Editing a nanobody against a bacterial nuclear transport factor 2 family protein

The starting design is a 118-residue nanobody that sits against the strands, loops and helical surface of a bacterial nuclear transport factor 2 family protein, mainly through CDR2 and CDR3.

Target sequence: MTHSLLVPVFAASVLLASCSSTNVAPSPDPRAELLALHEEAMRAHRESSADLLLRADAPDYVSANRGQITQPSLDVRRERFRQYLGTTRFSEYIDVVPPIVRVSDDGSLGWVIVQVRATGVQTTQEGGSKPLAFESAWIELYERREGSWYRIGNVSNFRP

Starting design: QVQLQESGGGLVQAGGSLRLSCAASGTTLSDFDVGWYRQAPGKEREFVATIFPTGATNYADSVKGRFTISRDNAKNTVYLQMNSLKPEDTAVYYCAVGDLPFMDFFYWGQGTQVTVSS

Predicted structure:
């Protein structure tokens, strides 16, 4: 009679750290961080805040749209968004599908693919208003630099 | 490819008028917002005026009532009518093209000099 009884001793070692005030919090999920940045940008449009919209922009930002590559300075981007958002009041600025969020295996790169519908009005200096409506899709590119996410560029596809 | 050509700058006495033009090739300006910016020597570039695809316009406070931005779609050209010019309007004037939904897309012209003598 051969008794082969392997009983694995399951020892659940729960190491409770001392009640010091500095428990190490888990690093945020990088996908959740990028989604939060997208949601912040959506809110910035609804609030007409160029500073909030550009908060995470890198100074080396590159855009590709309509077959052209552009690399505007951060100052140029900020002033342009300030004028656009200051003239525009959105009644709708929404994701029409859930954002697609991806991160590289090493967590250093990320991208967010979105499709947005916008409806609103733009005001003239004389107090009149003009309707604005569009739908667009783009890829926003992110790089993690010294523990923070920076927007480094976009590729956009605008419905003609 | 997109090319922007500014014209209409020059020397004018204070109180005079100039009309700047921004003509585009390689794109249809009516699909974009178009802006005028200016830069005086030793100063940062500043916003002057914008016209959006909707036809809405916006102006810097310093030029309101004196400057008018307009668009001629048949000529694929945007204009800046500058009236009641002042010495402080002296600058290089640039047109810039952006894509309305993304606001981060710029083409720039080479600029045209405006000089207002007192």
């Amino acid at each position: 009679m051969t008794h082969s009884l392997l009983v694995p001793v399951f020892a659940a070692s729960v190491l409770l750290a001392s009640c010091s005030s500095t428990n190490v919090a888990p690093s945020p999920d990088p996908r959740a961080e990028l989604l939060a940045l997208h949601e912040e940008a959506m809110r910035a449009h609804r609030e007409s805040s160029a500073d909030l919209l550009l908060r995470a922009d890198a100074p080396d930002y590159v855009s590709a749209n309509r077959g052209q590559i552009t690399q505007p300075s951060l100052d140029v981007r900020r002033e342009r968004f300030r004028q656009y958002l200051g003239t525009t009041r959105f009644s709708e600025y929404i994701d029409v599908v859930p954002p697609i969020v991806r991160v590289s295996d090493d967590g250093s790169l990320g991208w967010v693919i979105v499709q947005v519908r916008a409806t609103g009005v733009q005001t003239t200096q004389e107090g009149g208003s003009k309707p604005l409506a569009f739908e667009s899709a783009w890829i926003e590119l992110y790089e993690r630099r010294e523990g923070s996410w920076y927007r480094i560029g976009n590729v956009s596809n605008f419905r003609p | 490819q997109v090319q922007l050509q500014e014209s209409g700058g020059g020397l004018v006495q204070a109180g005079g008028s100039l009309r700047l033009s921004c003509a585009a090739s390689g794109t249809t300006l009516s699909d974009f917002d178009v802006g005028w910016y200016r830069q005086a020597p030793g100063k940062e570039r500043e916003f002057v005026a914008t016209i959006f695809p909707t036809g809405a316009t916006n102006y810097a406070d310093s030029v309101k009532g004196r400057f008018t931005i307009s668009r001629d779609n048949a000529k694929n050209t945007v204009y800046l009518q500058m009236n009641s010019l002042k010495p402080e309007d002296t600058a290089v004037y640039y047109c810039a093209v952006g894509d309305l939904p993304f606001m981060d897309f710029f083409y720039w012209g080479q600029g045209t000099q405006v000089t207002v003598s007192s």

Numbering runs sequentially along each chain, not by an antibody scheme. The binder's CDR2 gathers around target Q122, while CDR3 reaches the target's aromatic Y84, F134, W138 and F158. Binder D33, D99 and D104 form salt bridges with target R80, R66 and R77, respectively.

All structures and binding outcomes here are predictions, untested by experiment. Each round edits the parent, meaning the best design so far.

Round 1 builds a variant with P to I at position 101, in CDR3. It is predicted to be a far weaker binder than the parent. The proline rests against target F134, whereas the isoleucine variant cannot be placed reliably. Proline restricts the backbone, so it may hold this loop in shape.

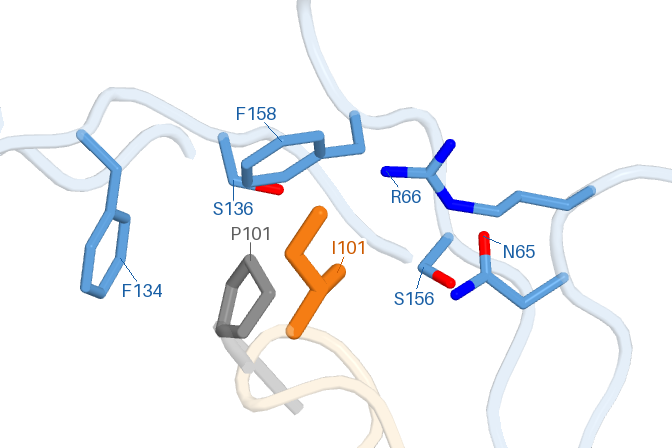
P to I at position 101, overlaid on the parent's pose, with the old side chain gray, the new one orange and target residues, including F134 and F158, blue. In every panel, a dashed line is a polar contact in that particular model; only those that persist from model to model count as bonds in the text.

In round 2, F to Y at position 105 in CDR3 favors predicted binding. The phenylalanine lies against target N65, R66, Q68 and T70; the tyrosine instead meets V76 and R80. Binder F106 moves the opposite way, leaving target P72 and V76 for R66. The more polar ring may favor this rearrangement. The variant becomes the parent.

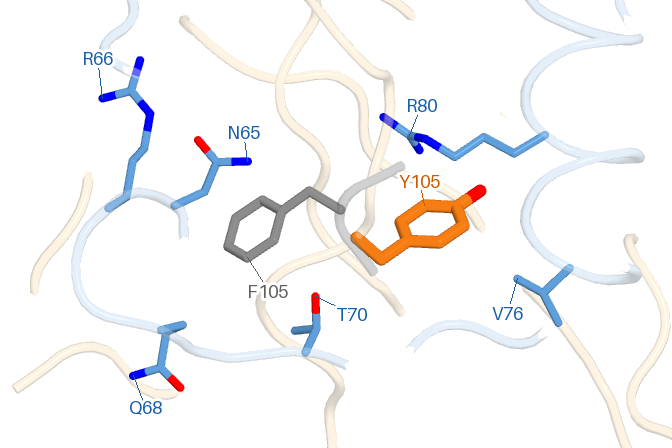
F to Y at position 105, with target N65, R66, Q68, T70, V76 and R80.

With D to Q at position 104 in CDR3, round 3, the modelled grip loosens sharply. The aspartate hydrogen-bonds to target S63 and pairs with R77. Glutamine is longer and uncharged, and the variant has no dependable pose to inspect.

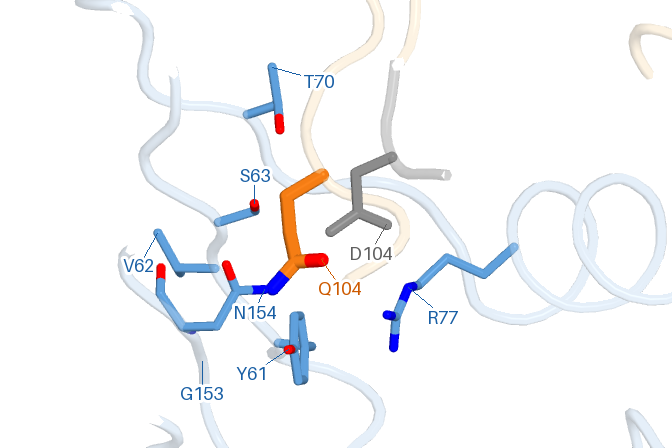
D to Q at position 104, overlaid on the parent's pose, with target S63 and R77.

Following D to S at position 104 in round 4, the nanobody is expected to bind more weakly. Serine touches target P72 but replaces neither the bond to S63 nor the salt bridge to R77, so a small polar group seems insufficient.

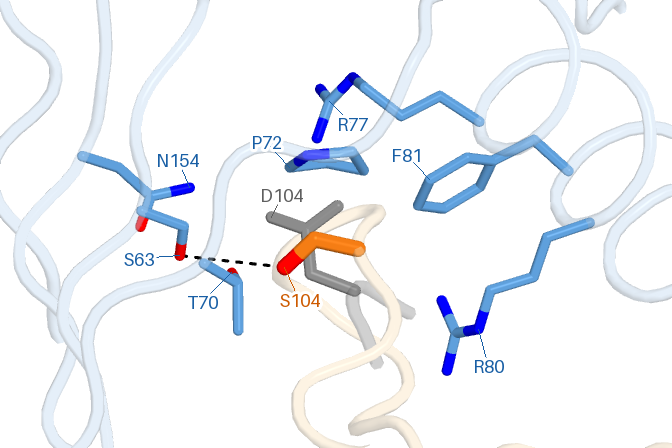
D to S at position 104, with target S63, P72 and R77.

Round 5 combines F to Q at position 52 in CDR2 with F to V at position 102 and Y to V at position 105 in CDR3. The variant is the weaker predicted binder, and it docks differently. Position 52 trades target Y84, T87 and Q122 for T70 and a hydrogen bond to Q68. Position 102 trades packing against target W138 and S156 for backbone hydrogen bonds with N154 and S156, and position 105 moves from target V76 and R80 to F158. Three aromatic rings go at once, so no single edit can be blamed.

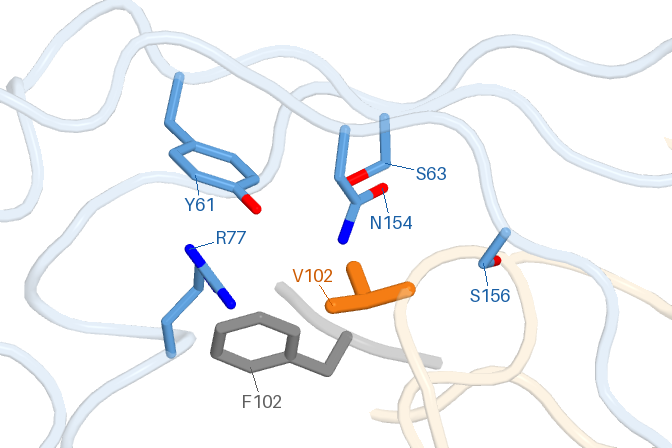
F to V at position 102, with the parent overlaid on the new pose, near target N154 and S156.

In round 6, P to F at position 101 disfavors computed binding. In this parent the proline touches target S136 and F158. Phenylalanine keeps only F158 and the binder shifts, suggesting that a larger ring cannot substitute for proline's shape.

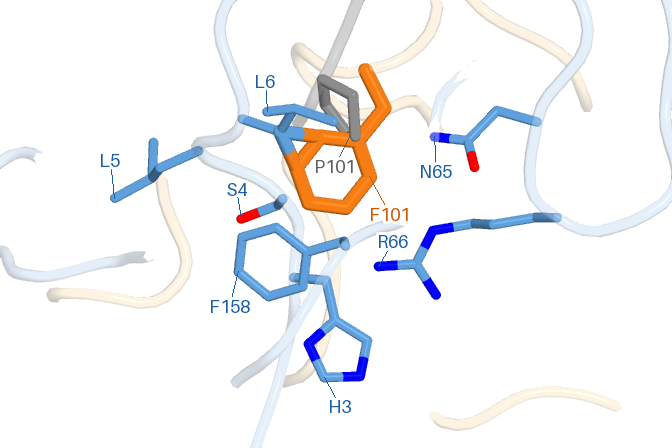
P to F at position 101, with the parent overlaid on the new pose, near target N65, R66 and F158.

With P to V at position 101 in round 7, the predicted grip loosens. Valine keeps target S136 but loses F158. Three hydrophobic replacements of different sizes now fall short, which points to backbone geometry as proline's contribution.

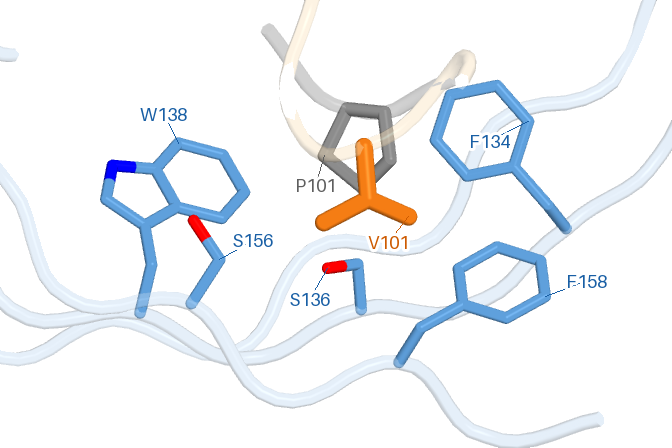
P to V at position 101, with target S136 and F158.

Following F to T at position 102 in round 8, predicted binding is about as strong as before. The ring's contacts with target W138 and S156 give way to one with N65, while binder L100 gains target L132. These changes may offset each other. The parent stays.

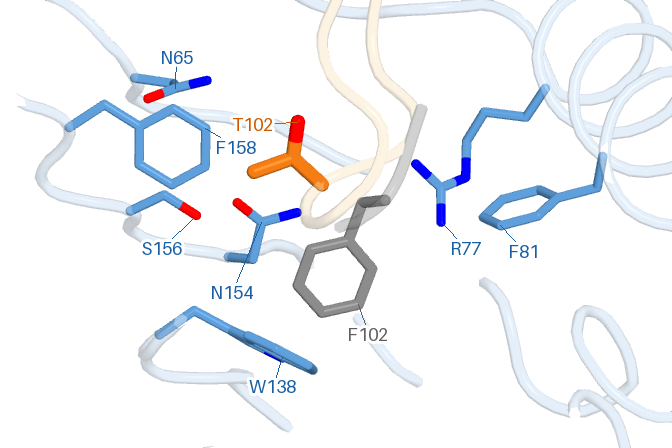
F to T at position 102, with target N65, W138 and S156.

Round 9 builds in A to P at position 56, in CDR2. This variant is modelled as the weaker binder. Alanine touches target Q122, whereas proline meets T87, and binder T54 loses target L132. Proline's rigidity may suit this loop poorly.

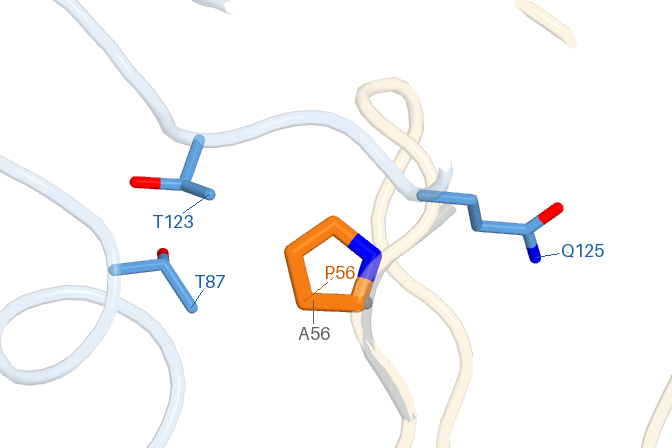
A to P at position 56, with the parent overlaid on the new pose, near target T87, T123 and Q125.

In round 10, T to N at position 57 in CDR2 favors binding in the prediction. Threonine only grazes target Q125, while asparagine hydrogen-bonds to that residue's backbone, plausibly because its amide reaches farther. The edit is carried forward.

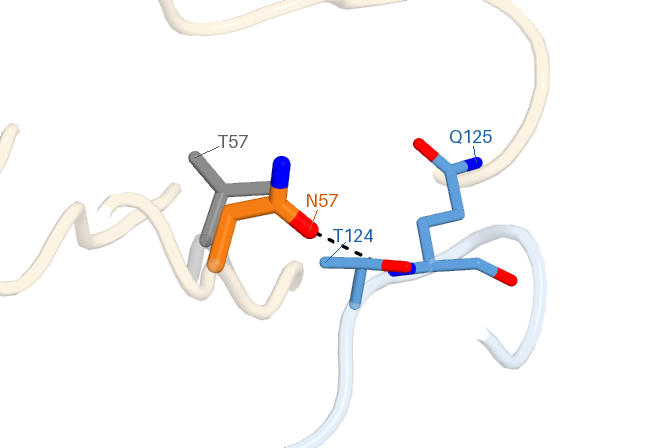
T to N at position 57, with target T124 and Q125.

With F to Y at position 52 in round 11, the computed grip neither tightens nor loosens appreciably. Both rings lie against target Y84, T87 and Q122. Positions 52 and 58 lose contact with target Q83, while gains elsewhere, such as binder N57 against target T124, may compensate. The parent keeps phenylalanine.

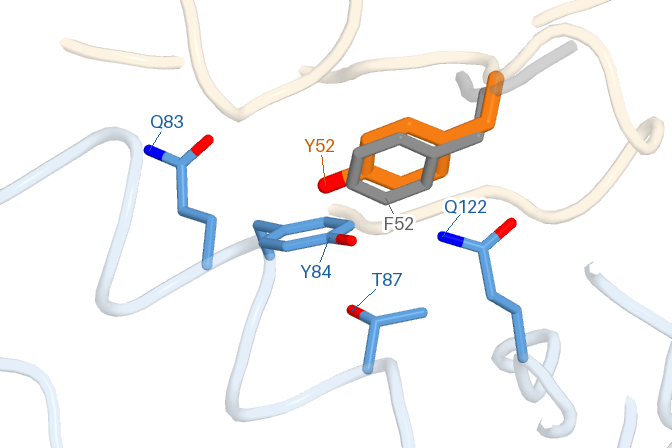
F to Y at position 52, with target Q83, Y84, T87 and Q122.

Following T to K at position 54 in CDR2, round 12, the nanobody is predicted to bind far more weakly. Threonine hydrogen-bonds to target Q122 and nestles against K130. Lysine loses that bond and only brushes target K130 and P131, perhaps because it is too long and brings like charges together. Binder D104 also loses its bond to target S63.

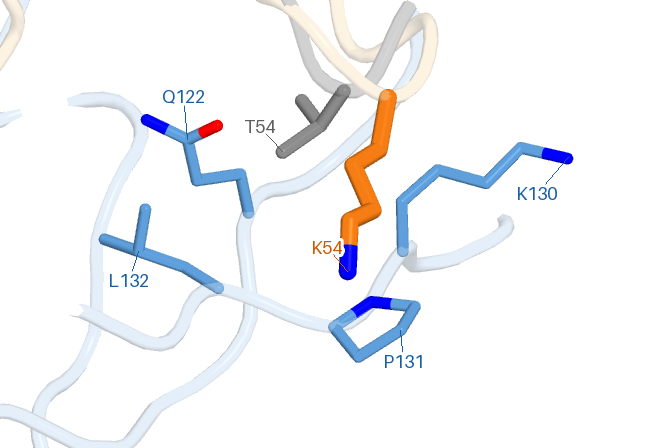
T to K at position 54, with target Q122, K130 and P131.

Round 13 makes the variant with D to N at position 104, which is expected to be the weaker binder. Asparagine keeps the hydrogen bond to target S63 and touches P72, but lacks the salt bridge to R77. Since its shape is so close to aspartate's, the likeliest cause is the lost charge, common to all three replacements here.

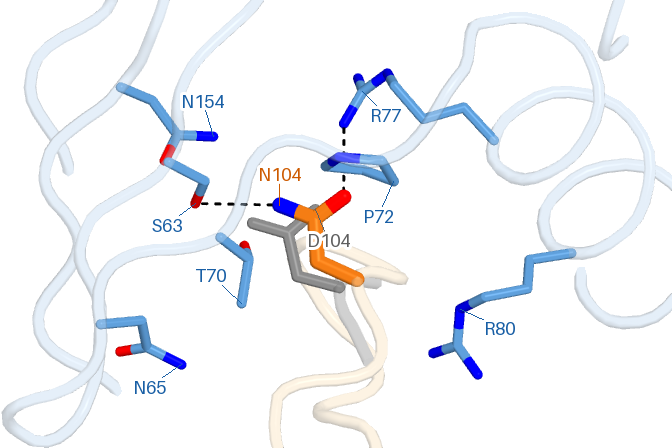
D to N at position 104, with target S63, P72 and R77.

In round 14, Y to F at position 107 in CDR3 has a roughly neutral influence on predicted binding. Tyrosine leans on target Q68 and phenylalanine finds no lasting partner, so that contact seems to contribute little. The edit is not kept.

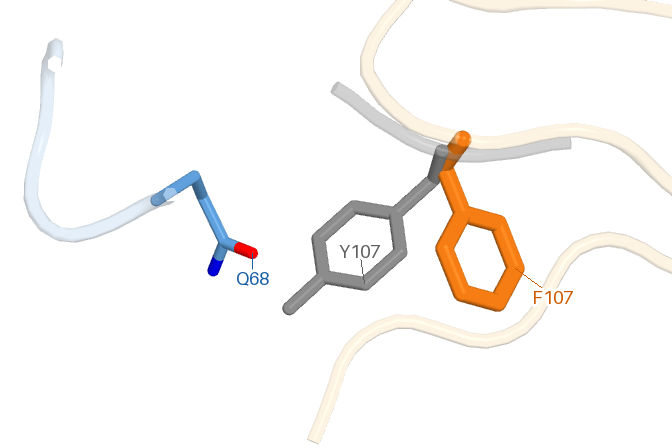
Y to F at position 107, with target Q68.

Round 15 joins L to I at position 29 in CDR1 with P to F at position 53 and A to V at position 56 in CDR2, and the modelled grip tightens. Position 29 has no stable target contact before or after. At position 53, where proline also has none, phenylalanine reaches target L132. Valine keeps alanine's contact with target Q122 and adds T123, T124 and K130, although binder N57 loses its bond to target Q125. Fuller CDR2 packing is a reasonable explanation, but no edit is tested alone. All three enter the parent.

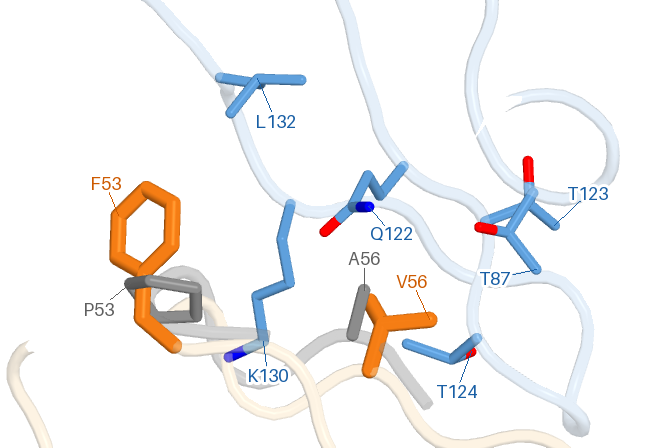
A to V at position 56 and P to F at position 53, with target Q122, T123, T124, K130 and L132.

Following D to N at position 33 in CDR1, round 16, the nanobody is predicted to bind far more strongly. Aspartate forms a salt bridge with target R80, yet asparagine makes no persistent target contact, so the local contacts do not explain the gain. Elsewhere, binder F53 gains target F158 and P160 and binder D99 gains target F158, while contacts with target V76, E79 and Q83 are shed. Releasing the bridge may let the binder settle toward the target's C-terminal end. This variant becomes the parent.

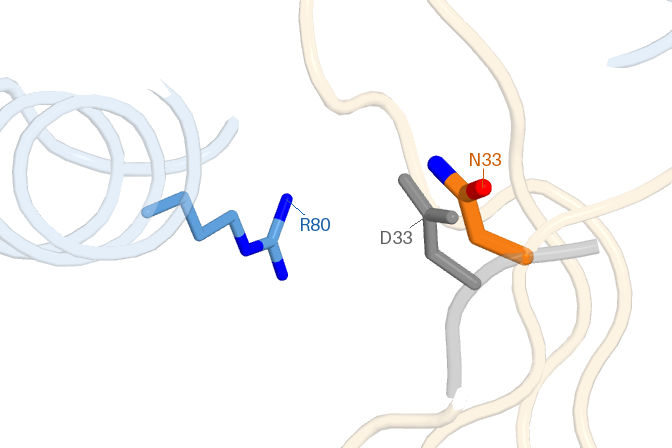
D to N at position 33, with target R80.

Round 17 builds in F to N at position 32, in CDR1. The variant is predicted to be about as strong a binder as the parent. Packing against target R66 becomes a hydrogen bond to the same residue, apparently an even exchange, and the parent stays.

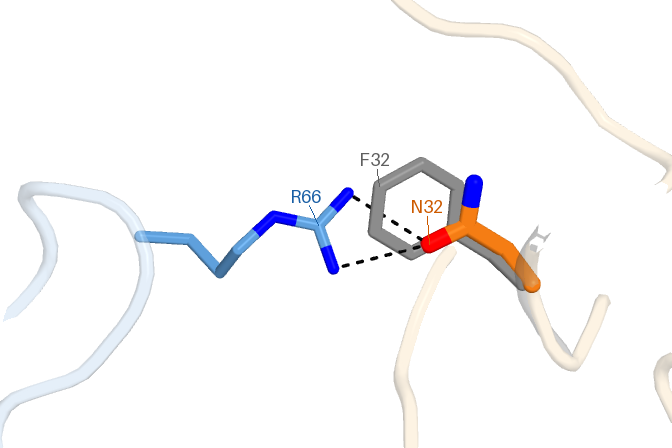
F to N at position 32, with target R66.

The best design overall is the one from round 16, predicted to bind far better than the start, with a confidently modelled interface. Its new residues are I29, N33, F53, V56, N57 and Y105.

Final design: QVQLQESGGGLVQAGGSLRLSCAASGTTISDFNVGWYRQAPGKEREFVATIFFTGVNNYADSVKGRFTISRDNAKNTVYLQMNSLKPEDTAVYYCAVGDLPFMDYFYWGQGTQVTVSS

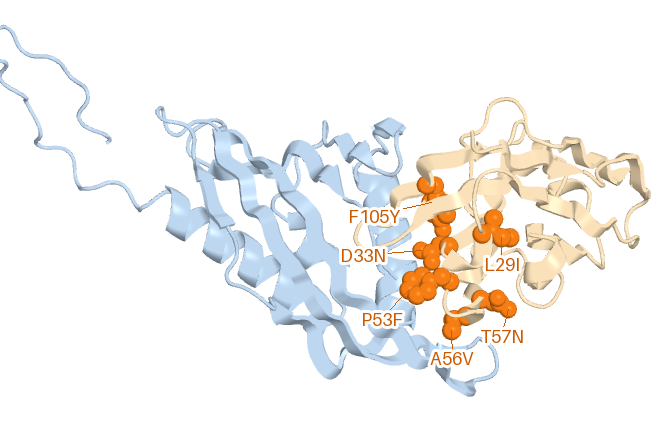
The whole final complex, with the target pale blue, the binder pale orange and side chains that differ from the start as orange spheres.

Against this target, the predictions favor a CDR3 with proline at 101, aspartate at 104 near target S63 and R77, and tyrosine at 105 against target R80. The charge at 104 appears useful, although the final model retains only the bond to S63. Binder D99, L100, M103 and F106 also carry contacts, but their alternatives are untested. In CDR2, the predictions favor an aromatic ring at 52, threonine at 54 bonding to target Q122, asparagine at 57, and the phenylalanine at 53 and valine at 56 that arrive together with I29. In CDR1, they strongly prefer neutral asparagine to aspartate at 33.

Positions 32, 102 and 107 each tolerate the single edit tried. The predictions argue against hydrophobic replacements for P101, neutral residues at 104, lysine at 54, proline at 56, and removing the rings at 52, 102 and 105 together.